Student: The target is a DUF6948 domain-containing protein from Fibrobacter: MENEKKNAVYVICRGYYCGVHAGYIKEREGNHVVLNEARRLWKWKAAKGISLSEVAKYGIDASGSRVCTKCGEIWLGDVYEVIPCTGAARKTIEEAADADVG

The starting nanobody, numbered sequentially along its chain, is: QVQLVESGGGLVQPGGSLRLSCAASGSNRPFSVMGWYRQAPGEQRESVASMGKYGYTEYADSVKGRFTISRDNAKNTVALQMNSLKPEDTAVYYCHAYHLRGGRRYHYWGQGTQVTVSS

Tutor: All structures and binding effects here are computed, not measured.

Student: Binder Tyr56 packs against target Tyr24 and Asn36 and hydrogen-bonds to Glu37. Gly52 grazes target Lys26, Arg101 grazes target Glu29, and Gly102's backbone bonds to that glutamate. True or false: p.Gly52Asp + p.Tyr56Asp + p.Arg101Ser + p.Gly102Ala would boost affinity.

Tutor: False; predicted affinity falls sharply, and no reliable binding pose emerges. Replacing a ring with a negative charge beside target Glu37 may contribute.

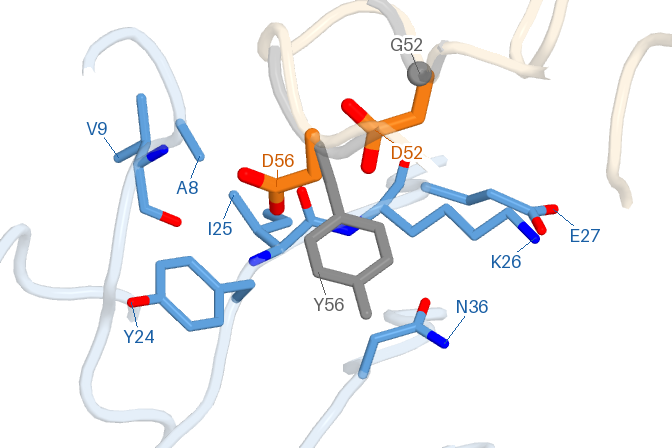
Binder p.Tyr56Asp + p.Gly52Asp on the parent's pose, old side chains gray and new orange, with target residues including Tyr24, Lys26 and Asn36 blue. The close-ups each come from a single predicted structure, whose polar contacts are dashed; a bond that most other predictions lack is treated as absent in the text.

Student: Binder Tyr54 rests on target Val9, Ile25 and Arg28. Arg105 salt-bridges target Glu27 and Glu73 and touches Trp75. How does p.Tyr54Val + p.Arg105Gln look for binding?

Tutor: Very poor; modelled binding deteriorates greatly, leaving the placement uncertain. Valine probably covers too little surface, and glutamine cannot form salt bridges.

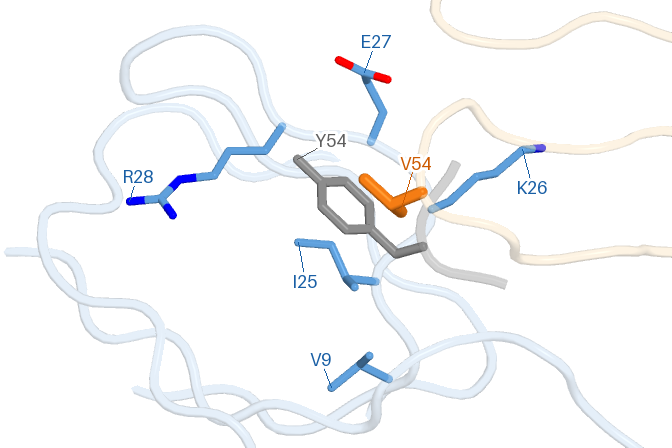
Binder p.Tyr54Val beside target Val9, Ile25 and Arg28.

Student: Binder Ser32 brushes target Lys26 and Glu27, and Gly55 brushes target Glu4, Asn7 and Ala8. Does binding get worse or better with p.Ser32Gln + p.Gly55Met?

Tutor: Better, by prediction, so this becomes the parent. Gln32 hydrogen-bonds to target Arg28's backbone, while Met55 makes only light contact. Binder Gly103 gains a backbone bond to target Glu29, though Arg105's bridge to Glu73 and some packing disappear. Glutamine's reach may help, but neither substitution is isolated.

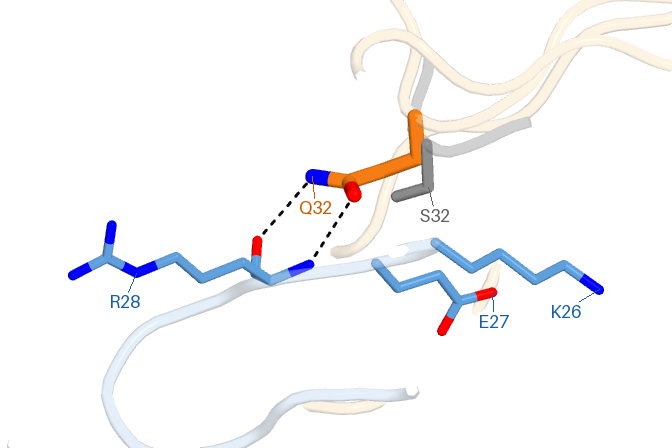
Binder p.Ser32Gln beside target Lys26, Glu27 and Arg28.

Student: Binder Tyr54 has its packing plus a backbone bond to target Val9, and Gly102 bonds to target Glu29. Does p.Tyr54Phe + p.Gly102Asp bind less well than the parent?

Tutor: Yes, less well in the prediction. Those contacts all survive, so they don't explain it. The missing hydroxyl or an acid near target Glu29 could matter.

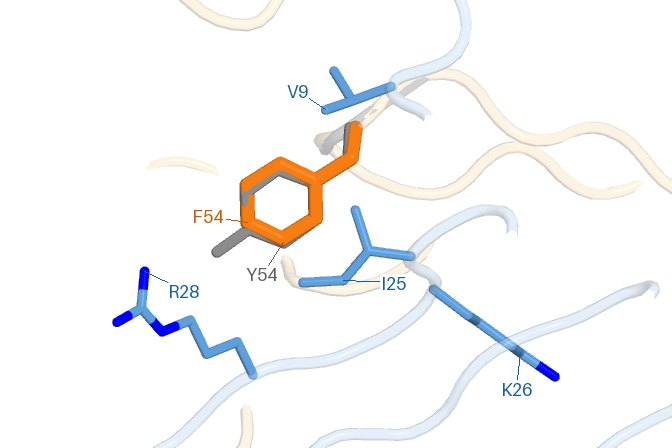
Binder p.Tyr54Phe beside target Val9, Ile25 and Arg28.

Student: Binder Tyr98 packs against and hydrogen-bonds to target Glu27, while Gly103 bonds to target Glu29. True or false: p.Tyr98Pro + p.Gly103Ser would raise affinity.

Tutor: False; expected affinity plunges, with no dependable pose. Proline lacks tyrosine's hydroxyl and may distort the base of CDR3, while serine could restrict the loop's turn.

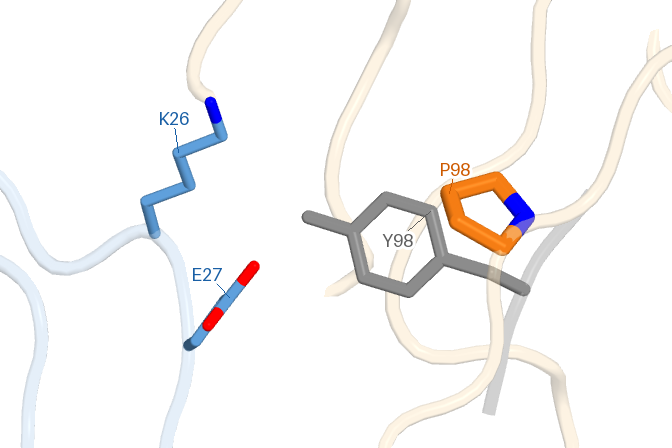
Binder p.Tyr98Pro on the parent's pose, near target Lys26 and Glu27.

Student: Binder Tyr56 bonds to target Glu37, Thr57 skims target Glu4, Leu100 lies against target Glu27 and Glu29, and Gly103 bonds to the latter. How does p.Tyr56Trp + p.Thr57Val + p.Leu100His + p.Gly103Arg look?

Tutor: Poor; predicted binding deteriorates. His100 and Arg103 hydrogen-bond to target Glu27 and His32, respectively. However, Trp56 packs without bonding to Glu37, and both CDR3 backbone bonds to Glu29 vanish. Those losses may outweigh the gains.

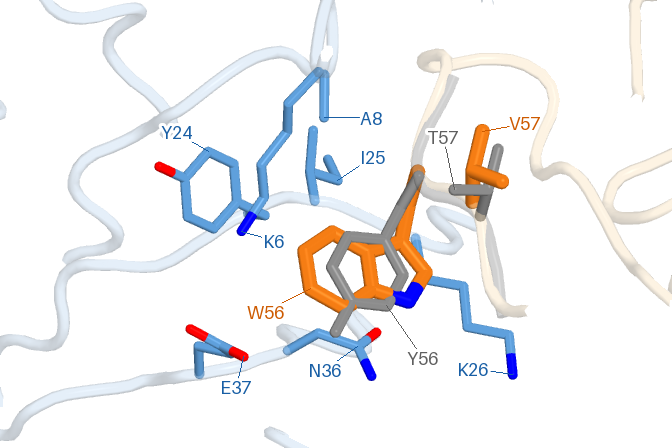
Binder p.Tyr56Trp + p.Thr57Val beside target Tyr24, Lys26, Asn36 and Glu37.

Student: Binder Asn28 has no lasting contact and Met55 very little, while Gln32 and Tyr98 bond to target Arg28 and Glu27. Is binding worse or better with p.Asn28Ile + p.Gln32Ser + p.Met55Gly + p.Tyr98Asn?

Tutor: Worse, the model suggests. Ser32 loses the bond to Arg28, and Asn98 hardly reaches Glu27. Contacts recovered elsewhere apparently don't compensate for the shorter side chains.

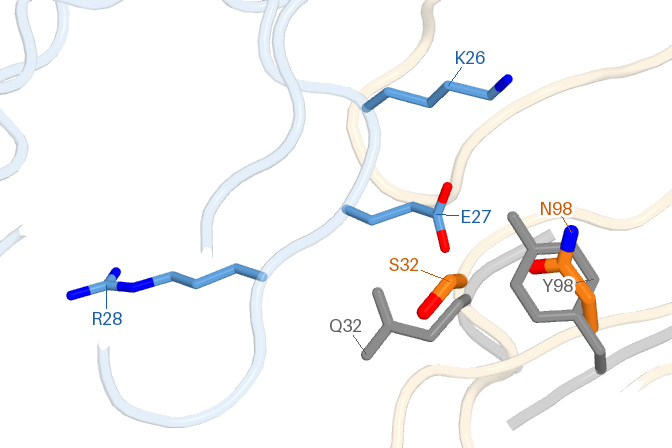
Binder p.Gln32Ser + p.Tyr98Asn beside target Lys26, Glu27 and Arg28.

Student: Binder Met55 grazes target Asn7 and Ala8, and Tyr56 covers target Tyr24, Asn36 and Glu37. Does p.Met55Leu + p.Tyr56Ser bind less well than the parent?

Tutor: Yes, computed binding is weaker. Leu55 settles against Asn7 and Ala8, but Ser56 retains only Tyr24. Serine is probably too short to span that target patch.

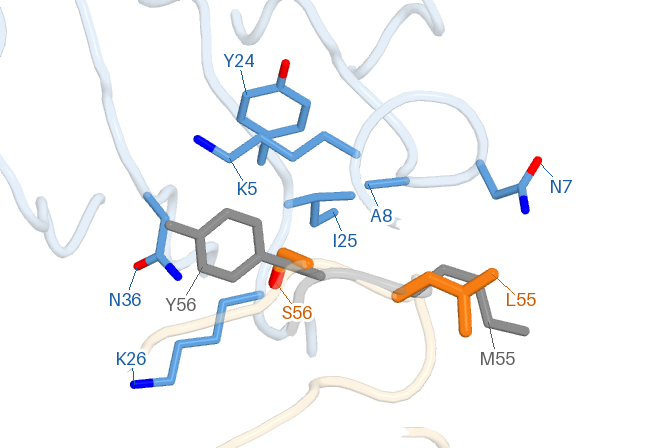
Binder p.Tyr56Ser + p.Met55Leu beside target Asn7, Ala8, Tyr24 and Asn36.

Student: Binder Gly102 bonds to target Glu29, and Arg105 pairs with target Glu27 near the like-charged Lys26. True or false: p.Gly102Glu + p.Arg105Met would boost affinity.

Tutor: False; predicted affinity drops steeply, and the pose is unresolved. Adding an acid and removing a positive charge likely suits those target glutamates badly.

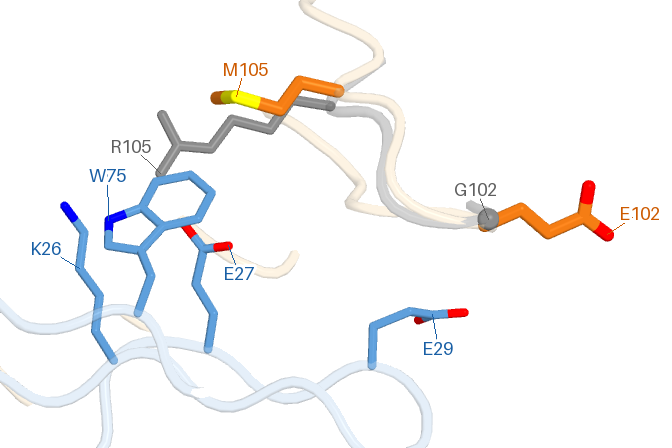
Binder p.Arg105Met + p.Gly102Glu beside target Lys26, Glu27, Glu29 and Trp75.

Student: Binder Gln32 and Tyr54 both contact target Arg28, with Tyr54 also covering Val9 and Ile25. How does p.Gln32Phe + p.Tyr54Asn look?

Tutor: Very poor; modelled binding is far weaker, without a convincing complex. Phenylalanine cannot supply glutamine's hydrogen bond, and asparagine probably leaves the hydrophobic patch underfilled.

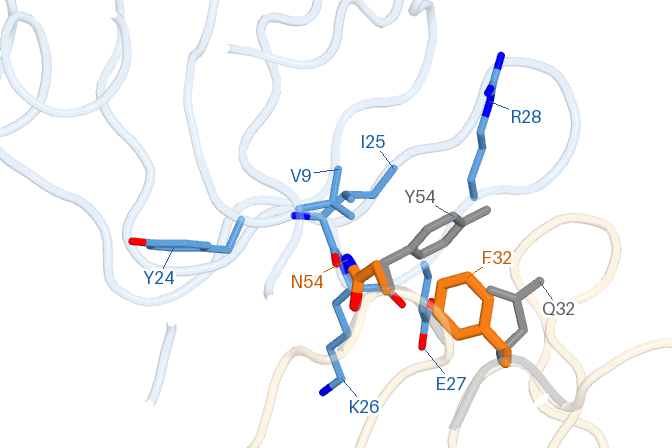
Binder p.Tyr54Asn + p.Gln32Phe on the parent's pose, near target Val9, Ile25 and Arg28.

Student: Binder Tyr54 covers that patch, while Leu100, Gly102 and Gly103 engage target Glu29. Does binding get worse or better with p.Tyr54Val + p.Leu100Gly + p.Gly102Glu + p.Gly103Asn?

Tutor: Far worse, by prediction, with no trustworthy placement. Two packing side chains shrink and two flexible glycines go, so several causes are plausible.

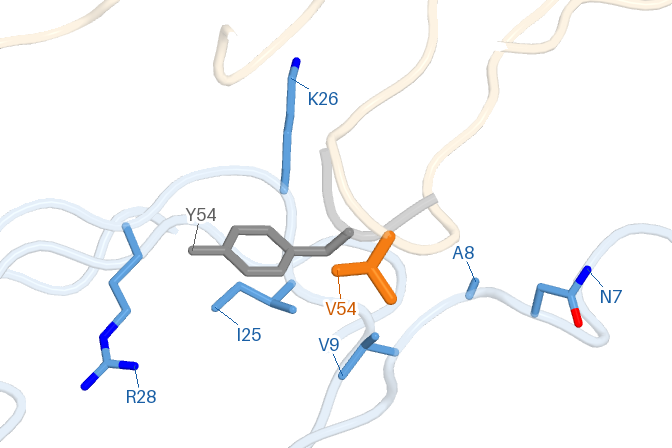
Binder p.Tyr54Val on the parent's pose, near target Val9, Ile25 and Arg28.

Student: Binder Gln32 bonds to target Arg28, Met55 skims target Asn7 and Ala8, and Tyr98 and Leu100 meet target Glu27. Does p.Gln32Ser + p.Met55Gly + p.Tyr98Arg + p.Leu100Trp bind less well than the parent?

Tutor: Yes, it is expected to. Target Glu27 gains a salt bridge from Arg98 and hydrogen bonds from Ser32 and Trp100, but the Arg28 bond and both glycine bonds to Glu29 disappear. Bulkier residues may shift CDR3.

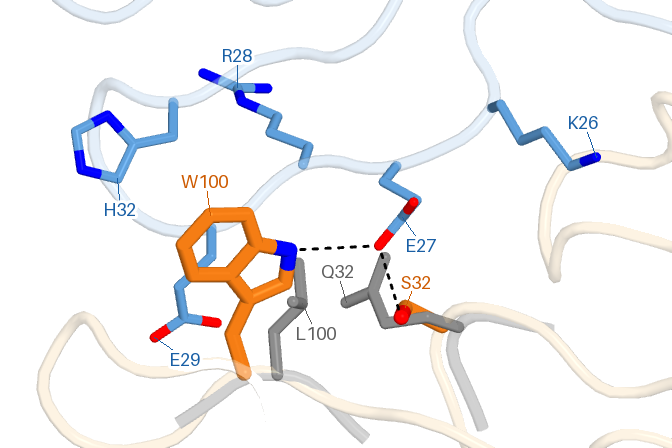
Binder p.Leu100Trp + p.Gln32Ser beside target Glu27, Arg28 and Glu29.

Student: Binder Lys53 has no stable contact, and Thr57 just reaches target Glu4. True or false: p.Lys53Arg + p.Thr57Ser would raise affinity.

Tutor: True, predicted affinity goes up, making this the parent. Neither residue gains contacts, but binder Gln32 now packs against target Glu27, and Arg105 regains target Glu73. The benefit may be indirect.

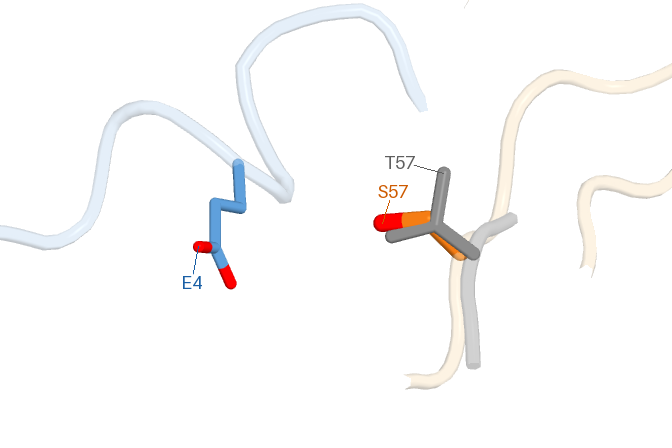
Binder p.Thr57Ser beside target Glu4.

Student: Binder Asn28 and Ser50 lack steady contacts, Tyr59 rests on target Glu4, and Tyr98 bonds to target Glu27. How does p.Asn28Ile + p.Ser50Asn + p.Tyr59His + p.Tyr98Asn look?

Tutor: Promising: computed binding improves, and all four carry forward. Asn50 hydrogen-bonds to target Lys26, which also gains a backbone bond with binder Arg53. His59 keeps the packing, Asn98 keeps the hydrogen bond, and Ile28 stays uninvolved. Ile28 and Asn98 also appear in an earlier, weaker variant, so context probably matters.

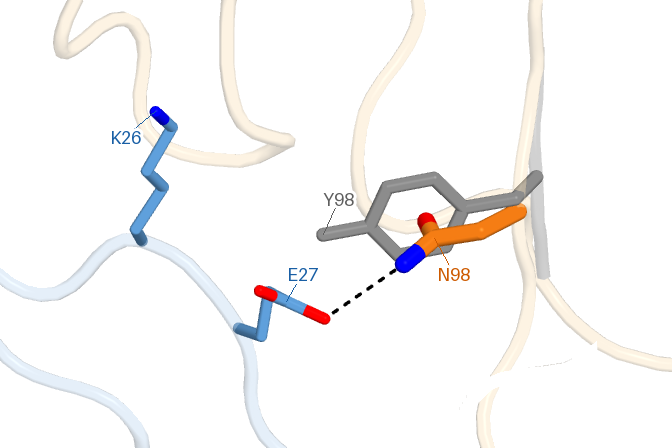
Binder p.Tyr98Asn beside target Lys26 and Glu27.

Student: Binder Tyr56 bonds to target Glu37, Leu100 and Gly103 meet target Glu29, and Arg105 bridges target Glu27 and Glu73. Is binding worse or better with p.Tyr56Trp + p.Leu100Ile + p.Gly103Val + p.Arg105Trp?

Tutor: Much worse in the model, which finds no settled pose. The tryptophans remove a hydroxyl and a charge that probably suit these acids, and valine may strain the loop.

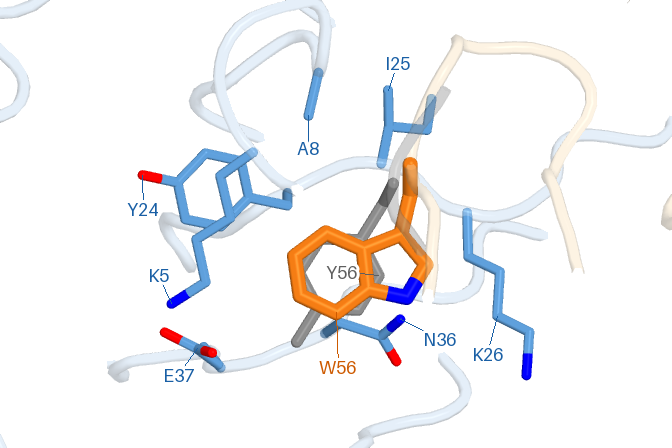
Binder p.Tyr56Trp beside target Tyr24, Asn36 and Glu37.

Student: Binder Val33 sits against target Lys26 and Glu27, and Asn98 bonds to the latter. Does p.Val33Ile + p.Asn98His bind less well than the parent?

Tutor: Yes, far less well by prediction. Both positions keep their contacts and His98 adds packing, but binder Arg53 loses its backbone bond to Lys26. Crowding is possible, though the contacts hardly explain so large a drop.

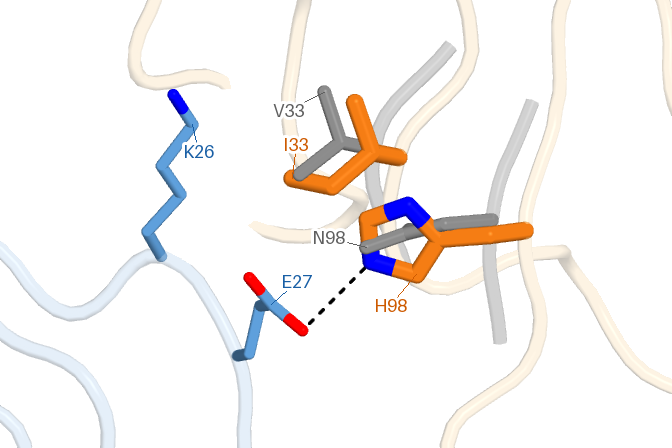
Binder p.Val33Ile + p.Asn98His beside target Lys26 and Glu27.

Student: Binder Gln32, Tyr54, Gly103 and Arg105 together contact the target strand from Ile25 to Glu29. True or false: p.Gln32Trp + p.Tyr54Pro + p.Gly103Gln + p.Arg105Asn would boost affinity.

Tutor: False; expected affinity falls heavily, and no clear arrangement emerges. Changing contact residues in all three loops likely undoes the grip on that strand.

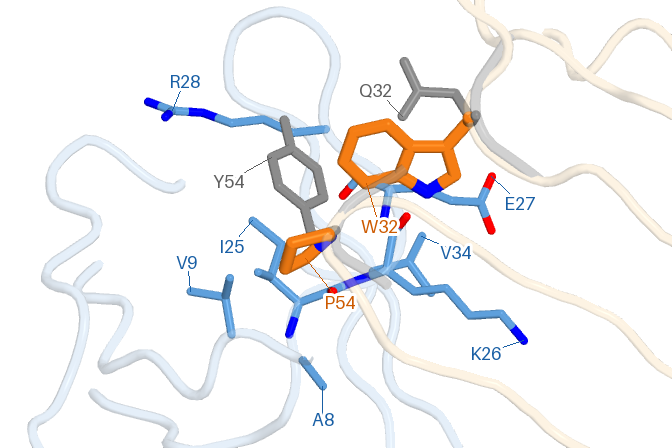
Binder p.Tyr54Pro + p.Gln32Trp on the parent's pose, near target Ile25, Glu27 and Arg28.

Student: Binder Val33, Tyr54 and Tyr56 surround target Lys26, while Gly102 now only brushes target Glu29 and His32. How does p.Val33Ile + p.Tyr54Arg + p.Tyr56Lys + p.Gly102Val look?

Tutor: Very poor; predicted binding deteriorates badly, with no credible pose. Two packing rings give way to positive charges, which target Lys26 and Arg28 may repel.

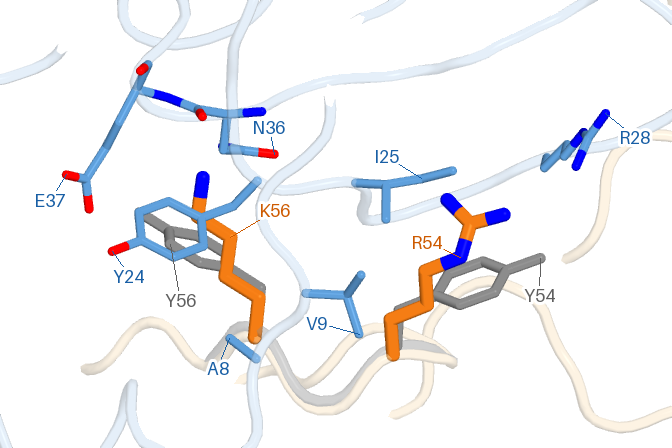
Binder p.Tyr54Arg + p.Tyr56Lys on the parent's pose, near target Val9, Tyr24, Arg28 and Glu37.

Student: Binder Asn98 and Arg105 share target Glu27, and Arg105 also reaches target Glu73 and Trp75. Does binding get worse or better with p.Asn98Gly + p.Arg105Trp?

Tutor: Far worse, the prediction says, and the placement is doubtful. The target's glutamates probably lose polar partners that neither replacement can match.

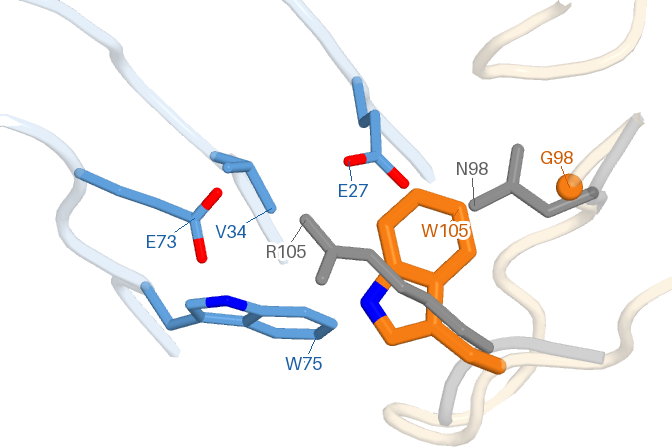
Binder p.Arg105Trp + p.Asn98Gly on the parent's pose, near target Glu27, Glu73 and Trp75.

Student: Which design is best overall?

Tutor: The one carrying p.Asn28Ile + p.Ser32Gln + p.Ser50Asn + p.Lys53Arg + p.Gly55Met + p.Thr57Ser + p.Tyr59His + p.Tyr98Asn. It has a confidently modelled interface and is predicted to bind far better than the start: QVQLVESGGGLVQPGGSLRLSCAASGSIRPFQVMGWYRQAPGEQRESVANMGRYMYSEHADSVKGRFTISRDNAKNTVALQMNSLKPEDTAVYYCHANHLRGGRRYHYWGQGTQVTVSS

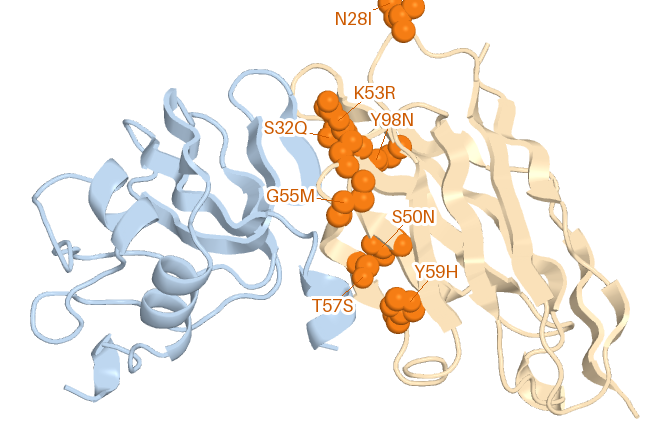
The final complex, with the target pale blue, the binder pale orange and side chains that differ from the start as orange spheres.

Student: What does this target want from a binder?

Tutor: The predictions favor aromatic packing and well-placed polar partners along target Tyr24 to Glu29. In CDR2, that means Tyr54 over target Val9, Ile25 and Arg28, and Tyr56 against target Tyr24, bonding to Glu37. Target Lys26 is met by binder Asn50, Glu58 and the backbone of Arg53. In CDR1, Gln32 reaches target Arg28's backbone, beside a compact Val33.

In CDR3, they favor a hydrogen-bonding residue such as Asn98 for target Glu27, a positive Arg105 between target Glu27 and Glu73, and Leu100 with flexible Gly102 and Gly103 around target Glu29.

They disfavor replacing Tyr54, Tyr56 or Arg105, putting acids at binder position 102, and enlarging binder positions 33 and 98 together. Every variant combines substitutions, so each single-position preference remains an inference.